Client: My target is the longin domain of vesicle-associated membrane protein 7A from Dictyostelium discoideum.

Target sequence: ILYACVSYKGVCLVEHKIANGNFIDLARRLITKIPPTSKKIYTSENHNFHYISENDLAFLCLCHEKLGVQIPSEFLSDIRQQFIRSYGQSFSQNSPTATYDPFIRVL

My starting minibinder, 67 residues long: SPVQAFIAILRPLMRILPRGTAEQVEHVIDQIRRAIRQTSDRRAKRTLRRYARRLERTLRRARRAAA

Structure prediction before any mutation:
């Protein structure tokens, strides 16, 4: 997994980026277009973009195709569960990205 | 930093990868080994080495199950 992001209503709350590149830029553009509720896999040039969303809270990751579909899907489900456990229904799109950084470190 | 981002991503993966295939586990071990070579952060290296050792045990188990 090369990139992971949590967003709310198209605004990135938390992101972890391992490297720069065209695929990272595409991932950031995709985040702004994720529907309020969705689950999708988009494939481009040996890379898979996975995202899940519910109630405008979206989780996206970018990975090499060798990792398959199951592991990235479970990764997104895991980080979603941990995010909701930590913040529940009290999060706000007005919160800056730094507000949610401790969520990822808890794991 | 790139290495801290990688560690943050690895934490949930460490719970998931025991159910992965040998090829998937090998892929992640190779990423960890590259990250160890590329960072000068001693604490990050220690964390990455610990994760690599755990996944190497997982890889041996996965290979035995496939035999």
């Amino acid at each position: 997994i090369l990139y992971a992001c949590v967003s709310y209503k198209g605004v990135c709350l938390v992101e972890h980026k391992i490297a720069n590149g065209n695929f990272i830029d595409l991932a950031r553009r995709l985040i702004t277009k994720i529907p309020p509720t969705s689950k999708k896999i988009y494939t481009s040039e040996n890379h898979n973009f996975h995202y899940i969303s519910e109630n405008d809270l979206a989780f996206l990751c970018l990975c090499h195709e060798k990792l398959g579909v199951q592991i990235p899907s479970e990764f997104l489900s895991d980080i979603r569960q941990q995010f909701i456990r930590s913040y529940g229904q009290s999060f706000s799109q007005n919160s800056p990205t730094a507000t949610y950084d401790p969520f990822i470190r808890v794991l | 930093s790139p290495v801290q981002a990688f560690i943050a991503i690895l934490r949930p993966l460490m719970r998931i990868l025991p159910r992965g295939t040998a090829e998937q586990v090998e892929h992640v071990i190779d990423q960890i080994r590259r990250a160890i070579r590329q960072t000068s952060d001693r604490r990050a290296k220690r964390t990455l080495r610990r994760y690599a050792r755990r996944l190497e045990r997982t890889l041996r188990r996965a290979r035995r199950a496939a035999a």

What is the site like?

Consultant: It spans helices, strands and loops. Target I1, I18, I71, F75 and I79 offer hydrophobic surface, alongside target H16 and the acidic E74 and D78. All structures and outcomes here are computed rather than measured.

Client: Take F6Y/I9V/P12I, in helix 1. F6 touches target I18; I9 touches target I1, A4, H16, I18 and F75; P12 touches target F75 and I79.

Consultant: Predicted binding is about the same, so the starting design stays. Y6 keeps target I18, the shorter V9 retains only target I1 and F75, and I12 meets target F75 and D78. New contacts between binder H27 and target H64 and K66 may offset the losses.

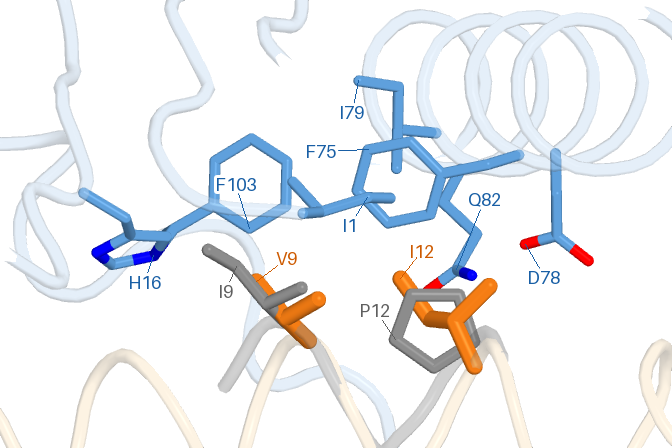
I9V/P12I near target I1, H16, F75 and D78, with old side chains gray, new ones orange and target residues blue. The close-ups each come from a single predicted structure, whose polar contacts are dashed; some don't hold up in repeat predictions, and the text doesn't count them.

Client: What about I9Q/I16K? Binder I9 has those broad contacts, and I16 lies against target I71, E74 and F75.

Consultant: This variant is far less likely to bind, by the model, which cannot place it reliably. Burying polar groups in place of both isoleucines is probably costly.

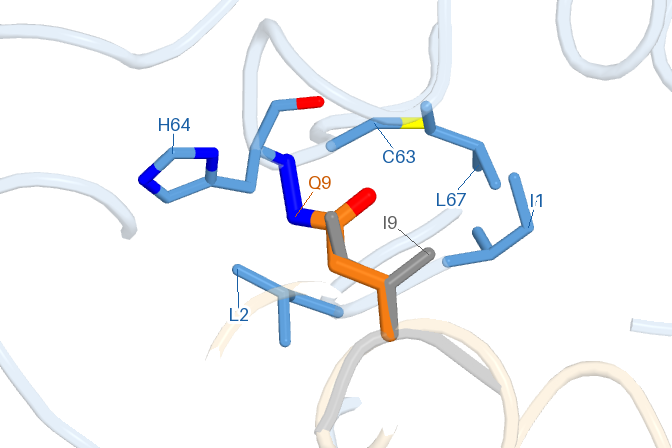
I9Q, with the old binder laid onto the new pose, near target I1, L2, H64 and L67.

Client: And A5S/P12V? A5 rests on target H16, and P12 on target F75 and I79.

Consultant: The pair is predicted to improve binding greatly, giving the best design so far. S5 hydrogen-bonds to target H16, and V12 adds target D78. Serine supplies a hydroxyl with little bulk, while replacing proline may steady the helix. Either could be responsible.

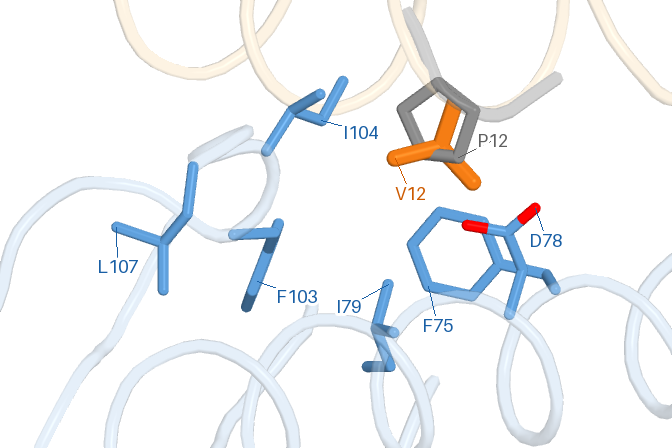
P12V near target F75, D78 and I79.

Client: From there, Q24N/Y51F/T58V? Q24, in helix 2, hydrogen-bonds to the backbone of target L67 and touches target L67 and I71. The others, in helix 3, lack steady target contacts.

Consultant: It is far inferior by the score, with no dependable pose. Asparagine may be too short to reach that backbone, though the helix 3 mutations could also matter.

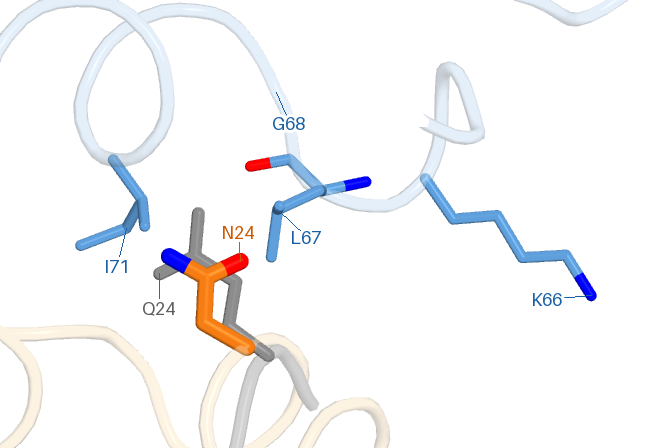
Q24N near target K66, L67, G68 and I71.

Client: How about F6L/Y51L/A62L? Only F6 has a steady partner, target I18.

Consultant: These are predicted to be slightly helpful and are carried forward. L6 keeps target I18, and binder L17 now reaches target I71. Leucine favors helices, which might subtly improve the fit.

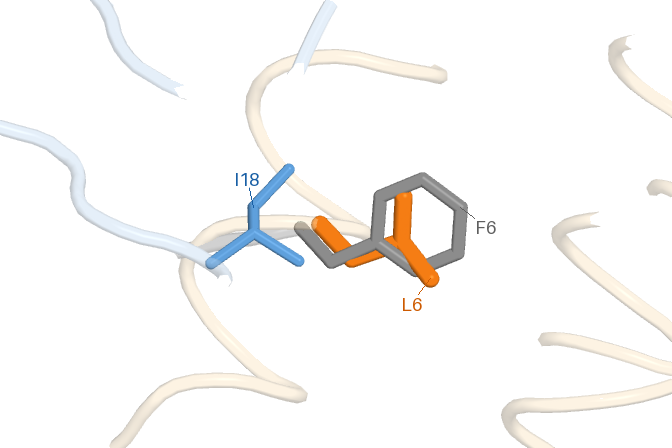
F6L beside target I18.

Client: S5H/L13V? S5 hydrogen-bonds to target H16, and L13 touches target F75.

Consultant: They are predicted to impair binding severely. H5 still touches target H16 but bonds to the backbone of target K17 instead; V13 keeps target F75. Binder A8, L17 and Q24 lose contacts, suggesting that the altered sizes shift how the binder sits.

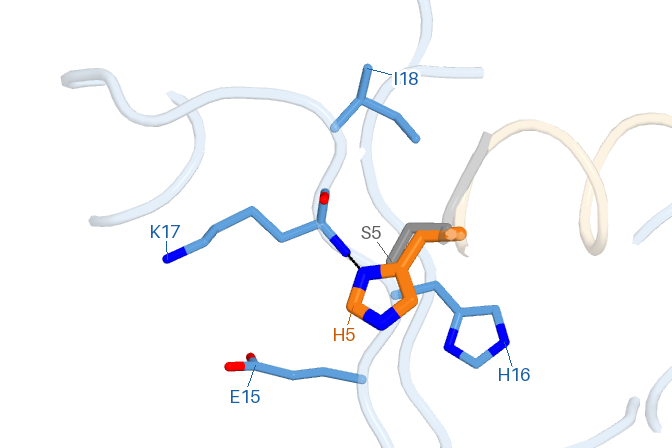
S5H near target E15, H16, K17 and I18.

Client: What of S5A/V12P, restoring the original residues? S5 bonds to target H16, and V12 touches target F75, D78 and I79.

Consultant: The reversal is predicted to be harmful. A5 lacks the hydrogen bond and P12 loses target D78. That supports the serine and valine pair without separating their contributions.

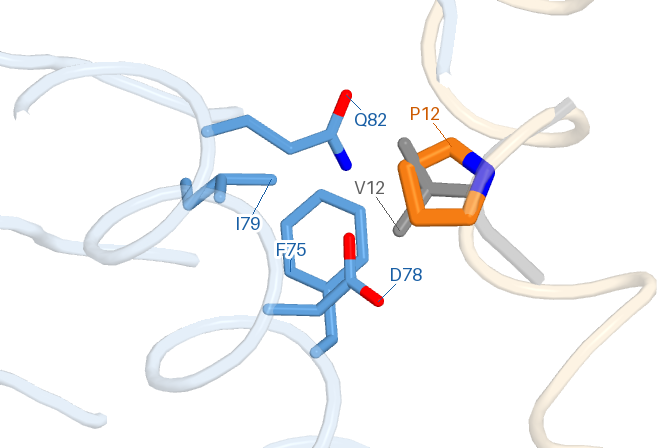
V12P near target F75, D78, I79 and Q82.

Client: P2F/I16H/G20M? P2 touches target I18, I16 covers target I71, E74 and F75, and loop residue G20 grazes target I71.

Consultant: The combination is predicted to be harmless but no better, and is not kept. F2 spreads across target K17 to N20, binder H16 hydrogen-bonds to target E74 and D78, and M20 rests on target I71. These gains may balance the isoleucine's lost hydrophobic contacts.

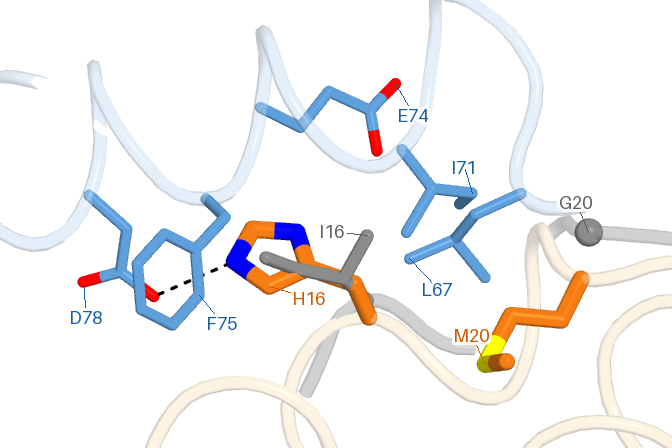
I16H/G20M near target I71, E74, F75 and D78.

Client: And A8S/I16F/R19K? A8 touches target H16, I16 sits as before, and R19 forms a salt bridge with target E74.

Consultant: By the model, this variant is less likely to bind. S8 meets target L107 instead, F16 trades target I71 and F75 for D78, and K19 has no steady partner. The ring may fit poorly, and lysine may lack arginine's reach.

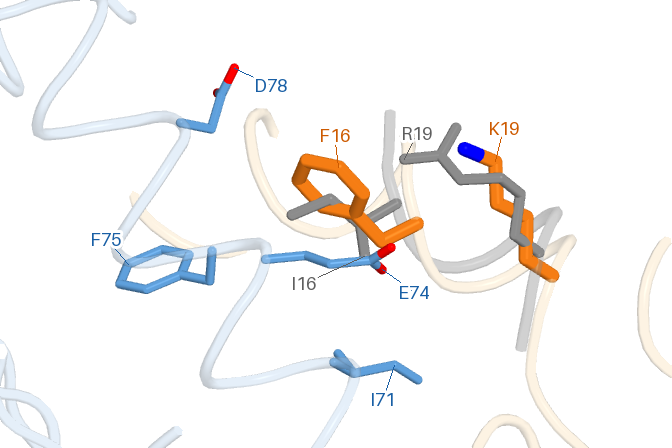
I16F/R19K near target I71, E74, F75 and D78.

Client: Q24T/Q38N, both in helix 2? Q24 bonds to the backbone of target L67; Q38 has no lasting target contact.

Consultant: Predicted binding is greatly impaired, and no trustworthy pose emerges. Threonine, like asparagine, may be too short to replace glutamine at binder position 24.

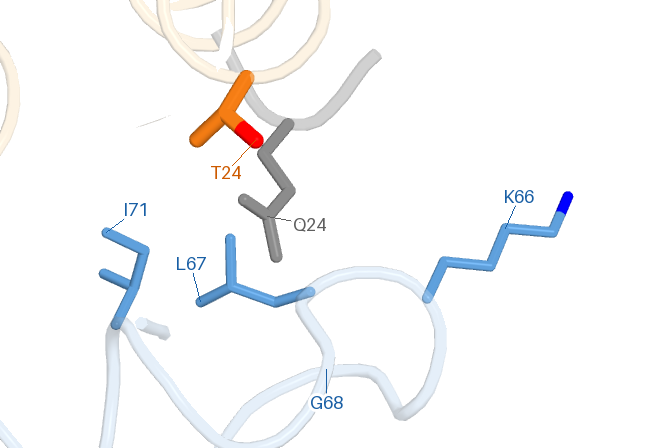
Q24T near target K66, L67, G68 and I71.

Client: S5R/I16Y/R19H? These replace the hydrogen bond to target H16, the cover over target I71 and F75, and the salt bridge to target E74.

Consultant: The variant is far inferior by the score. Its placement is uncertain, so contacts cannot explain why. Crowding from arginine and tyrosine is plausible, as is histidine's weaker attraction to an acid.

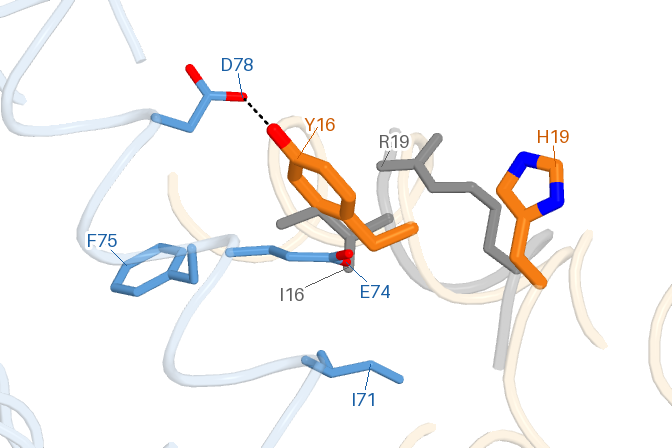
I16Y/R19H near target I71, E74, F75 and D78.

Client: A8F/L13F/Q31V? A8 touches target H16, L13 touches target F75, and Q31, in helix 2, brushes target I1, L2 and I18.

Consultant: These are predicted to be very harmful, leaving no reliable pose. Two added rings may not fit where helix 1 already lies against the target.

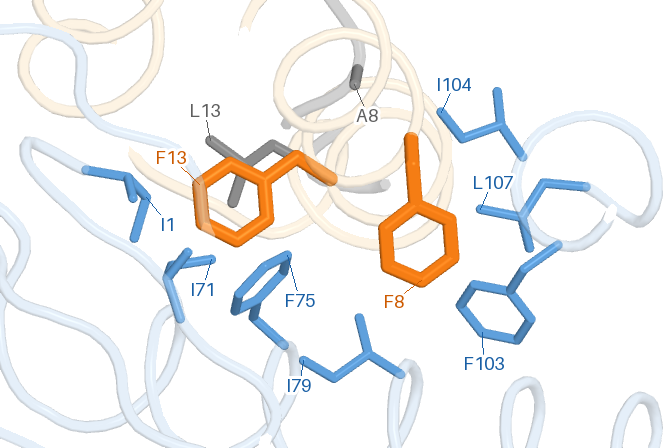
A8F/L13F near target I1, I71, F75 and L107.

Client: What about L17Y/G20W/Q24D? L17 touches target I71, G20 skims it, and Q24 bonds to target L67.

Consultant: Binding becomes far less likely, by the model. The binder adopts a different pose: Y17 touches target R29 and K33, D24 forms salt bridges with both, and W20 has no steady partner. Added bulk and charge may disfavor the original site, and new salt bridges need not compensate.

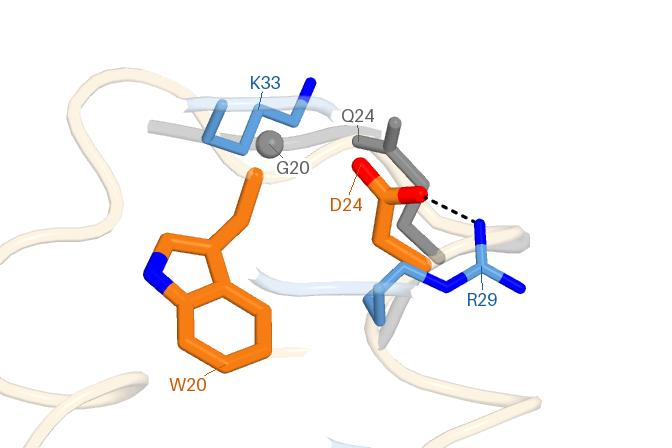
G20W/Q24D, with the old binder laid onto the new pose, near target R29 and K33.

Client: Q38N/K45L/L59A, in helices 2 and 3? None steadily touches the target.

Consultant: This variant is slightly superior by the score and becomes the best design so far. The new residues also lack steady contacts, so the interface does not explain the gain. Tolerance of Q38N here points toward Q24T as the earlier problem.

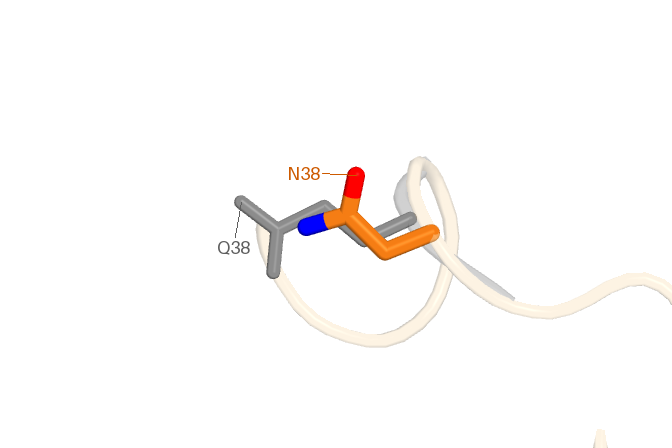
Q38N, with no target residue close enough to draw.

Client: P2I/I16T? P2 touches target I18, and I16 touches target I71, E74 and F75.

Consultant: The pair is predicted to impair binding greatly. I2 keeps target I18, but T16 retains only target E74, and binder R15 loses its salt bridge to target D78. Threonine probably covers too little hydrophobic surface, without the hydrogen bonds histidine offers.

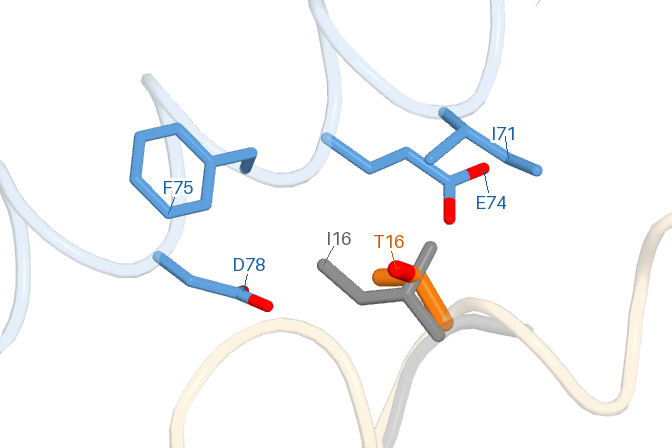
I16T near target I71, E74, F75 and D78.

Client: Which design is best overall?

Consultant: The one carrying A5S/F6L/P12V/Q38N/K45L/Y51L/L59A/A62L. It is far superior to the start by the score, with a confidently predicted interface.

Its sequence: SPVQSLIAILRVLMRILPRGTAEQVEHVIDQIRRAIRNTSDRRALRTLRRLARRLERTARRLRRAAA

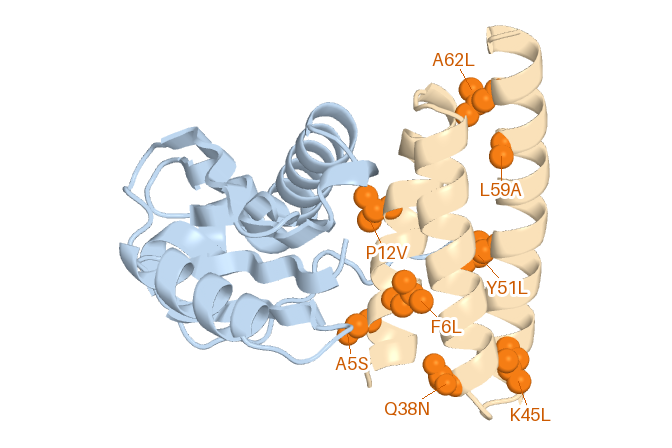
The final complex, target pale blue and binder pale orange, with side chains that differ from the start as orange spheres.

Client: So what does this target want from a binder?

Consultant: The predictions favor an aliphatic face on helix 1: binder I9, V12, L13, I16 and L17 over the patch around target I71 and F75, with L6 on target I18. The largest predicted gain pairs a small hydrogen-bonding serine at binder position 5, facing target H16, with valine replacing proline at 12. Around that face, they favor keeping binder R15 and R19 opposite target D78 and E74, and Q24 reaching the backbone of target L67.

They disfavor shorter side chains at binder position 24, bulky ones at 5, and rings at 8 and 13 together. Isoleucine is safest at 16, although histidine is tolerated alongside added contacts elsewhere. Every variant combines mutations, so these preferences for single positions remain inferences.